Scientist: The target is a CENP-V/GFA domain-containing protein from the leotiomyceta fungi, possibly just one domain of it. The binder is a nanobody, and both chains are numbered sequentially, with no antibody scheme.

The target sequence is MSEGGCFCGKVRYSISGEPVTTALCHCLDCRKISGSTYSTNMLVKEDDFKVLSGNAKTISKTADSNKTITSHFCGDCGSTMWRDGPTFPGLKILKVGTLDDVDALAKAKPTVELFAPTRVEWVNEIPGAAQKQTMS

The starting nanobody is QVQLVETGGGLVQAGGSLRLSCAASGNISKIISMGWFRQAPGKQRELVAAITKSGKAHYADSVKGRFTISRDNTKGSVYLQMNSLKPEDTAVYYCAALAIEPRTGFDFYWGRGTQVTVSS

Folding the sequences together gives this model.
């Protein structure tokens, strides 16, 4: 059982059980959402995810492939905490950096890199991680 | 491996109803959710409805209030009741299971699809 939340503490969540996988995503949307070179994601089953307090705001984007992904963020401090969408019902994509455990990122070595061809050239690939052209 | 067998498609007049069934077999303990996607000619495959092991249901906006997904926890079967059908519901409906997979984390298993045709 792990807990996390937004920067200001207004929105809180918990996860239980084992994550499905941990992935970096190099896509351009993840750069905009994170304000960073890539996003670090823990995919968890929806049944293992609970909102403990507060209400996240949402924003959805439909890609050119007609795939809609919804970002859940704190309306007061702006932290994006998880994403979901109809193309993967039953999963939540958590932003690992919003977990409370200060070692969460160190423990979450990604096993998959998504949109690998878009990786910024000064970022090395993770040895042993599956390198995906896109989401799959 | 997971195998999916769907039944219940066919031709129906607008305003009518159909019930789709899907039975999963094989390593069903790895399934996260099951449901239906549909693909109309010239369009991309889209979610219609899905249900998790705990019974939480997801619906496309276009079918909310008209379609109901349910599951039989003991058999690994899911059902889609489609009421108030419209011509725009015409598509091939695919049973799908989202399952945990080793190297990739998850992947989909698909049925062969069943045609639903709604005439005006």
């Amino acid at each position: 059982m792990s807990e996390g939340g937004c920067f200001c503490g207004k929105v809180r969540y918990s996860i239980s059980g084992e994550p499905v996988t941990t992935a970096l995503c190099h896509c351009l949307d993840c750069r905009k959402i994170s304000g960073s070179t890539y996003s670090t994601n823990m995919l968890v089953k929806e049944d293992d995810f609970k909102v403990l307090s507060g209400n996240a705001k949402t924003i959805s984007k439909t890609a050119d492939s007609n795939k809609t992904i919804t970002s859940h963020f704190c309306g007061d401090c702006g932290s994006t905490m998880w994403r979901d969408g109809p193309t993967f019902p039953g999963l939540k994509i958590l932003k690992v950096g919003t977990l409370d455990d200060v070692d969460a990122l160190a423990k979450a070595k990604p096993t998959v890199e998504l949109f690998a061809p878009t990786r910024v050239e000064w970022v090395n690939e993770i040895p042993g991680a599956a390198q995906k052209q896109t989401m799959s | 491996q997971v195998q999916l067998v769907e039944t219940g498609g066919g031709l129906v007049q607008a305003g009518g109803s159909l019930r789709l069934s899907c039975a999963a077999s094989g390593n069903i303990s790895k399934i996260i959710s099951m449901g239906w996607f549909r693909q109309a000619p010239g369009k991309q495959r889209e979610l219609v409805a899905a249900i998790t092991k705990s019974g939480k249901a997801h619906y496309a906006d276009s079918v909310k209030g008209r379609f109901t997904i349910s599951r039989d926890n003991t058999k690994g079967s899911v059902y889609l009741q489609m009421n108030s059908l419209k011509p725009e519901d015409t598509a091939v409906y695919y049973c799908a299971a989202l399952a945990i997979e080793p190297r990739t984390g998850f992947d989909f298993y698909w049925g062969r699809g069943t045609q639903v045709t709604v005439s005006s």

Where do they meet?

Colleague: Around the target loop carrying Phe88, Pro89 and Gly90, with Leu43, Lys45 and Leu91 on nearby strands and the acidic Glu46 and Asp47 alongside. Every structure and outcome here is a computed prediction, and none is a measurement.

Scientist: What does K56A do in the binder's CDR2?

Colleague: Predicted affinity falls. Lys56 lies against the target's Glu46 and forms a salt bridge with it, while alanine hardly reaches it. Losing the charge pair probably explains the drop, and the starting design remains the parent.

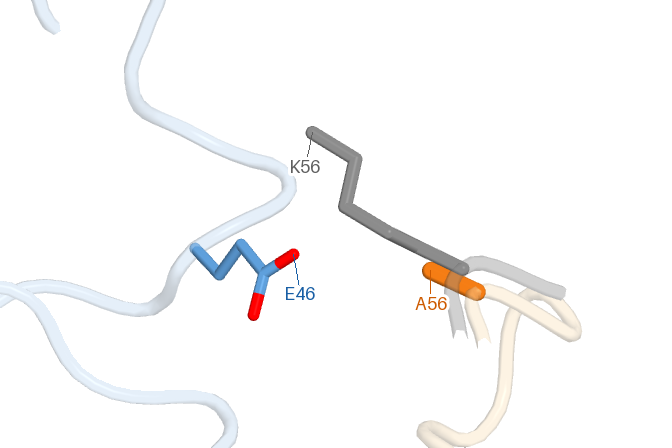
K56A beside the target's Glu46, with the old side chain gray, the new one orange and target residues blue. The close-ups each come from a single predicted structure, whose polar contacts are dashed; the discussion ignores those that don't recur across predictions.

Scientist: How about L98F in CDR3?

Colleague: It is expected to reduce affinity sharply. Leu98 rests against the target's Phe88 and Leu91, and with phenylalanine there is no reliable placement of the binder. Both side chains are hydrophobic, so the larger, rigid ring may simply not fit. Leucine stays.

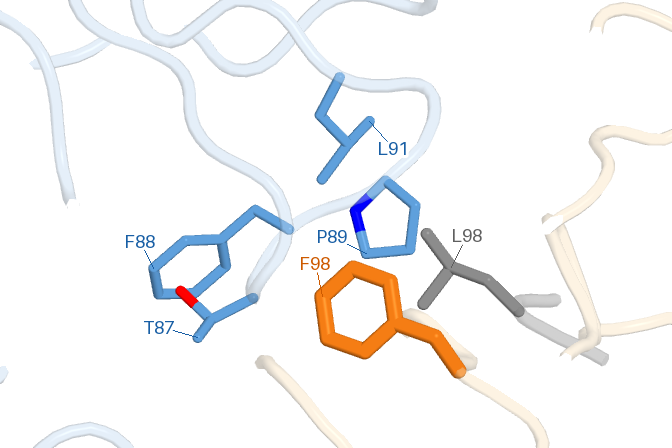
L98F with the target's Thr87, Phe88, Pro89 and Leu91.

Scientist: And T52G/F108Y, in CDR2 and CDR3?

Colleague: That variant is expected to be a much weaker binder. Thr52 hydrogen bonds to the target's Asp47, whereas glycine makes no lasting contact. Phe108 only grazes the target's Thr87 and Pro89, while tyrosine lies against Thr87 and hydrogen bonds to its backbone. The binder's Ser33 gains packing on Pro89, but its His58 loses a hydrogen bond to the target's Glu46, and its Phe106 leaves Leu91. This step cannot separate the two changes, and neither is kept.

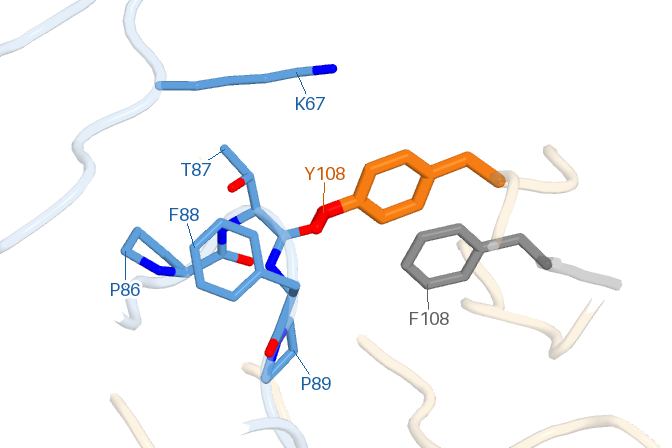
F108Y with the target's Lys67 and Pro86 through Pro89.

Scientist: What about S33W/K53N, in CDR1 and CDR2?

Colleague: The pair is predicted to impair binding severely. In the parent, Ser33 hydrogen bonds to the backbone of the target's Pro89, and Lys53 just brushes Asp47. The variant has no trustworthy docked structure. Tryptophan could crowd a spot where serine sits close to the loop, but K53N may contribute too. Both are dropped.

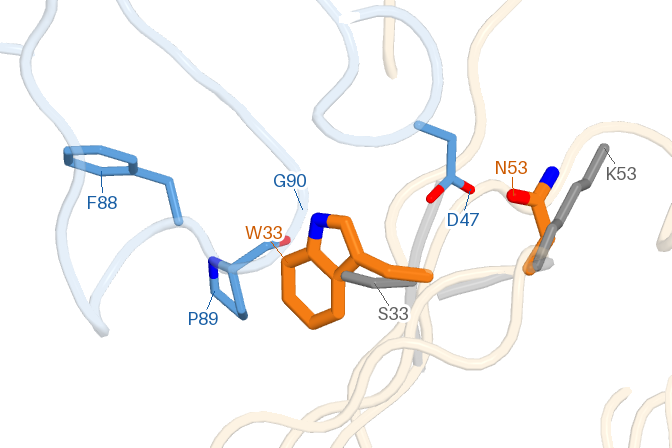
S33W/K53N laid onto the parent's pose, with the target's Asp47, Phe88, Pro89 and Gly90.

Scientist: What happens with H58Y in CDR2?

Colleague: It is expected to enhance affinity. His58 hydrogen bonds to the target's Glu46, while tyrosine lies against Gly85, Pro86 and Pro89. Aromatic rings pair well with proline, which may be the advantage.

The whole binder also shifts. Its Ser33 now packs against Pro89, its framework Phe37 meets the target's Lys67, and its Leu47 makes a backbone-to-backbone hydrogen bond with Ser65. In exchange, the binder's Ser54 loses a hydrogen bond to Asp47, Lys56 no longer rests on the target's Glu46, and Phe106 leaves Leu91. The benefit may belong to the new arrangement as a whole. This becomes the parent.

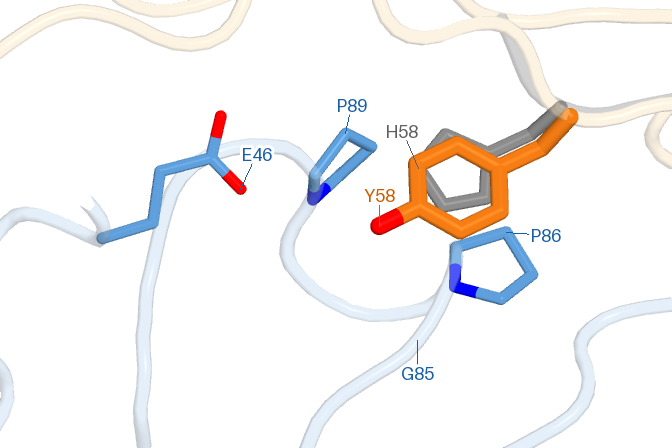
H58Y with the old binder laid onto the new pose, showing the target's Glu46, Gly85, Pro86 and Pro89.

Scientist: On that parent, what does F106Y/D107E do in CDR3?

Colleague: Predicted affinity rises. In the shifted pose, Phe106 touches the target's Thr21, Leu43, Phe88, Leu114 and Lys132, and its backbone hydrogen bonds to Lys132. Tyrosine keeps all of that except Leu114, and it also packs against Met135 and hydrogen bonds to that residue's backbone. Asp107 and Glu107 both form a salt bridge with Lys132. The added hydroxyl is a plausible source of the gain, though the longer acid could help too. Both changes join H58Y in the new parent.

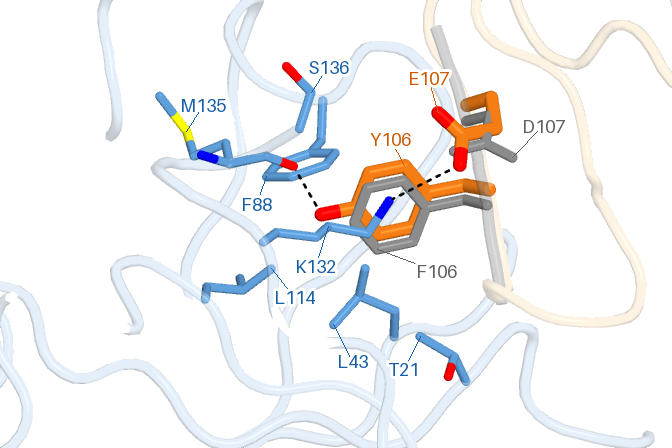
F106Y/D107E with the target's Thr21, Leu43, Phe88, Leu114, Lys132, Met135 and Ser136.

Scientist: And F108Y by itself?

Colleague: It is predicted to be very harmful. Phe108 now sits against the target's Phe88 and Ser136. Tyrosine gives up both for a hydrogen bond to the backbone of Thr87. Satisfying the hydroxyl may draw the ring away from more valuable packing, so the parent stands.

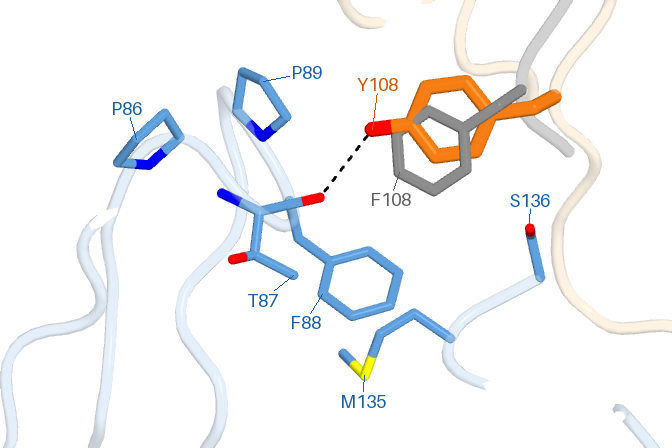
F108Y with the target's Pro86 through Pro89, Met135 and Ser136.

Scientist: How does T104P fare in CDR3?

Colleague: It is expected to give a weaker binder. Thr104 touches the target's Ala130. Proline keeps that, adds Val112, and makes backbone hydrogen bonds to Thr21 and Thr111. Elsewhere, though, the binder's Ile32 loses Gly90, its Thr52 loses a hydrogen bond to the target's Glu46, and its Tyr106 loses the backbone bond to Lys132. Proline restricts the backbone and may reshape CDR3 at the expense of those contacts. It is not kept.

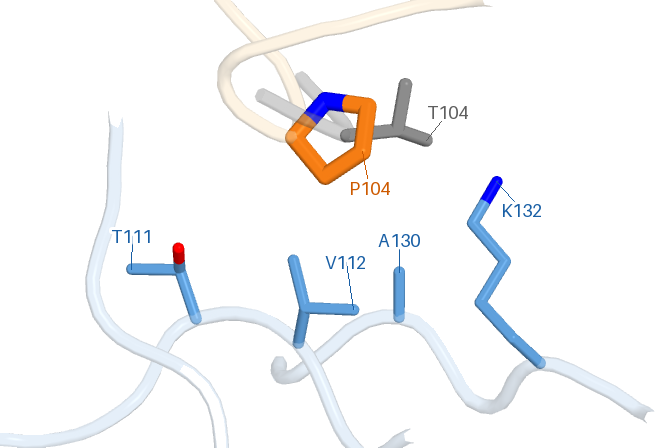
T104P with the target's Thr111, Val112, Ala130 and Lys132.

Scientist: What about T52S in CDR2?

Colleague: Predicted affinity falls steeply. Thr52 hydrogen bonds to the target's Glu46 and packs against Pro89 and Gly90. Serine retains the bond and Pro89 but loses Gly90. The binder's Leu47 also slips off Asn66, and its Tyr58 off Gly85. Threonine's methyl group seems to help seat the loop, which would fit the earlier glycine variant as well. Threonine stays.

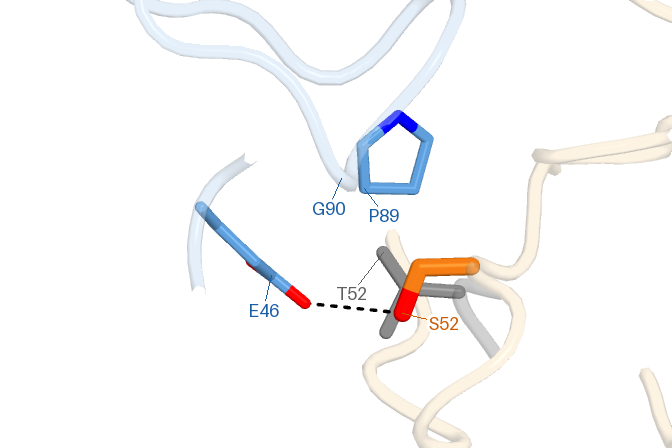
T52S with the target's Glu46, Pro89 and Gly90.

Scientist: And S33G/T104P, in CDR1 and CDR3?

Colleague: Together they are expected to reduce affinity greatly. Ser33 both packs against the target's Pro89 and hydrogen bonds to its backbone, while glycine scarcely touches it. Pro104 makes the same contacts as before. The binder's Ile32 loses Gly90, Leu47 loses Asn66, and Ala50 loses Pro89. T104P alone has a smaller predicted cost, which suggests that removing the serine adds to the damage. The parent is unchanged.

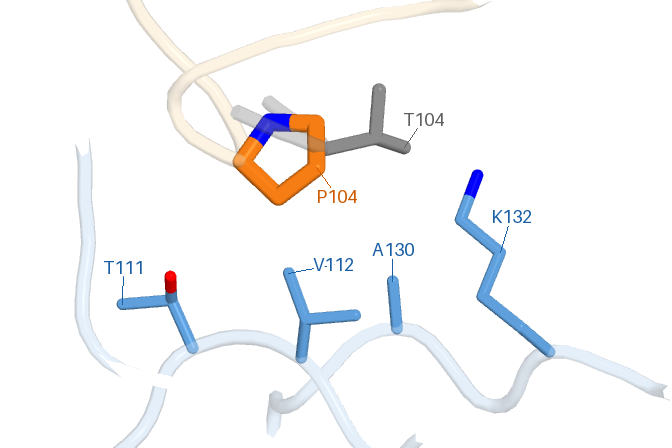
T104P with the target's Thr111, Val112, Ala130 and Lys132.

Scientist: What does I32V/F108Y do, again in CDR1 and CDR3?

Colleague: It is predicted to impair binding badly. Ile32 lies against the target's Gly90 and Leu91, and the shorter valine only skims them and Pro89. Tyr108 again trades Phe88 and Ser136 for the Thr87 backbone. The binder's Ile100 picks up Lys45, but Leu47 loses Asn66, Thr104 loses Ala130, and Tyr106 loses Thr21. F108Y alone already brings a large predicted loss, so valine's share is unclear. Neither carries forward.

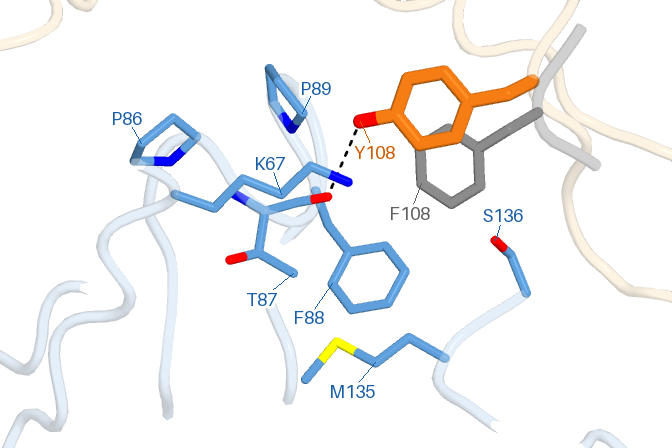
F108Y with the target's Lys67, Pro86 through Pro89, Met135 and Ser136.

Scientist: How about K53R/R103F, in CDR2 and CDR3?

Colleague: This pair is predicted to be harmful. Neither lysine nor arginine at 53 holds a contact with the target. Arg103 grazes the target's Ala130, and phenylalanine grazes Thr111 instead. The binder's Ile100 gains Lys45, while Ile32 loses Gly90, Thr104 loses Ala130, and Tyr106 loses its backbone bond to Lys132. The changed residues' own contacts don't explain the result, so the effect may be indirect. The parent stays.

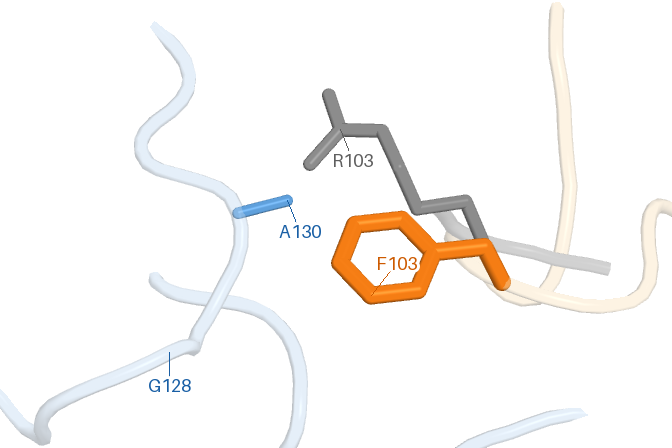
R103F with the target's Gly128 and Ala130.

Scientist: And I32V/S33G, both in CDR1?

Colleague: That is expected to be a far weaker binder. Valine keeps the target's Leu91 but loses Gly90, and glycine gives up serine's hydrogen bond and packing at Pro89. The binder's Ala50 gains Pro86, while its Thr104 loses Ala130. Shrinking both side chains probably loosens CDR1's hold on the loop, though the cost can't be divided between them. Both are discarded.

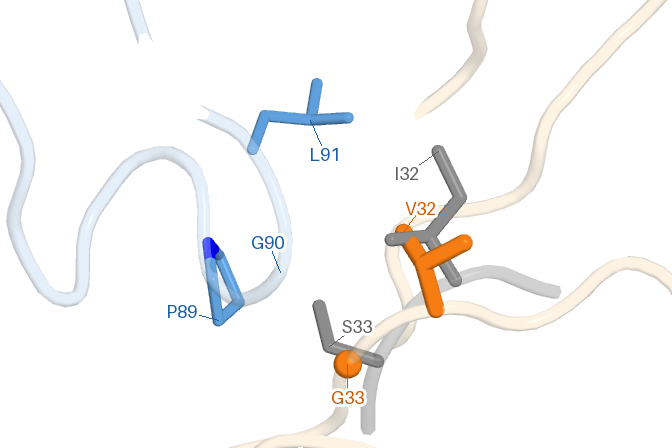
I32V/S33G with the target's Pro89, Gly90 and Leu91.

Scientist: What happens with A50M in CDR2?

Colleague: Predicted affinity falls a long way. Ala50 sits directly against the target's Pro89, and with methionine no convincing complex emerges. There is probably too little room for a long side chain, so alanine remains.

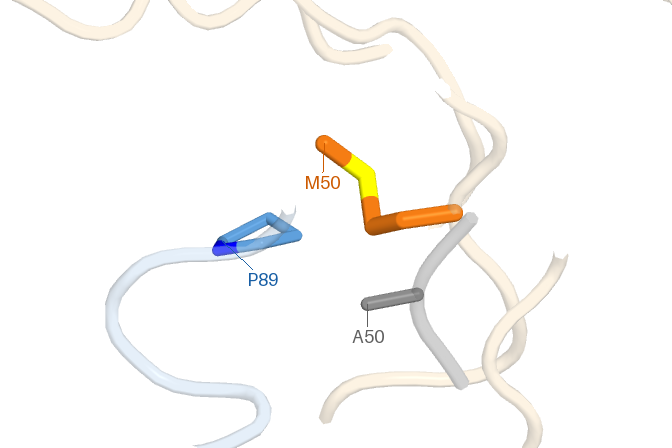
A50M beside the target's Pro89.

Scientist: And F108T in CDR3?

Colleague: It is expected to reduce affinity drastically. Phe108 packs against the target's Phe88 and Ser136, and the threonine variant cannot be placed with confidence. Taken with the tyrosine result, this suggests the position needs a large ring without a polar tip. Phenylalanine stays.

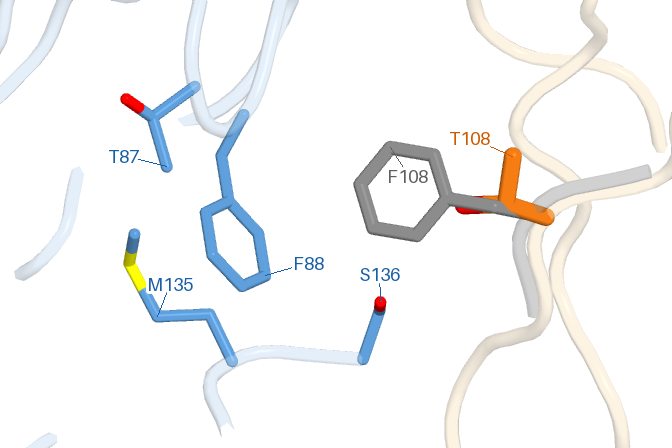
F108T with the target's Thr87, Phe88, Met135 and Ser136.

Scientist: Which design comes out best overall?

Colleague: The one with H58Y/F106Y/D107E. It has a confidently modelled interface and is expected to be a much stronger binder than the starting nanobody.

Its sequence is QVQLVETGGGLVQAGGSLRLSCAASGNISKIISMGWFRQAPGKQRELVAAITKSGKAYYADSVKGRFTISRDNTKGSVYLQMNSLKPEDTAVYYCAALAIEPRTGYEFYWGRGTQVTVSS

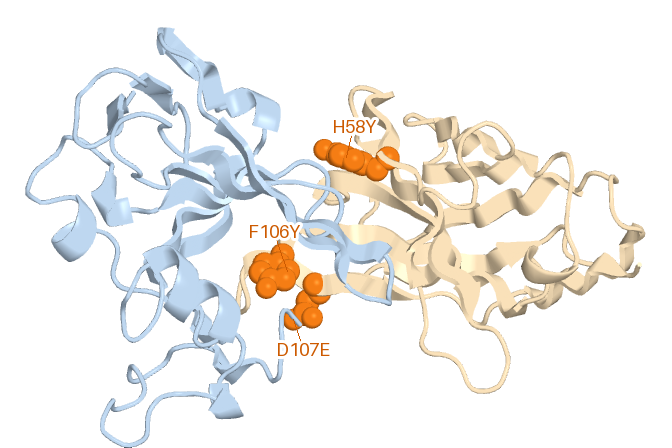
The whole final complex, with the target pale blue, the binder pale orange and the side chains that differ from the start as orange spheres.

Scientist: So what does this target want from a binder?

Colleague: The predictions favor a close fit around the target loop from Gly85 to Gly90. On the binder, that means tyrosine at 58 against Pro86, small residues at 33 and 50 against Pro89, and a hydroxyl at 33 for the loop's backbone. Threonine at 52 packs on the loop while hydrogen bonding to the target's Glu46, and isoleucine at 32 covers Gly90 and Leu91.

Around the target's Phe88, they favor leucine at 98, phenylalanine at 108 and tyrosine at 106, which also reaches Met135. An acid at 107 pairs with Lys132. The binder's framework, including Phe37 and Leu47, extends the interface along the target's Asp64 to Lys67. The binder's Lys56 looks useful in the starting pose, but it ends up near the like-charged target Lys92, so its value there is unsettled.

The predictions argue against extra bulk at 50 or 98, and probably at 33. They also disfavor trimming 33 or 52, proline at 104, and tyrosine or threonine at 108. At this site, a new hydrogen bond is not expected to help when it displaces the packing around the loop.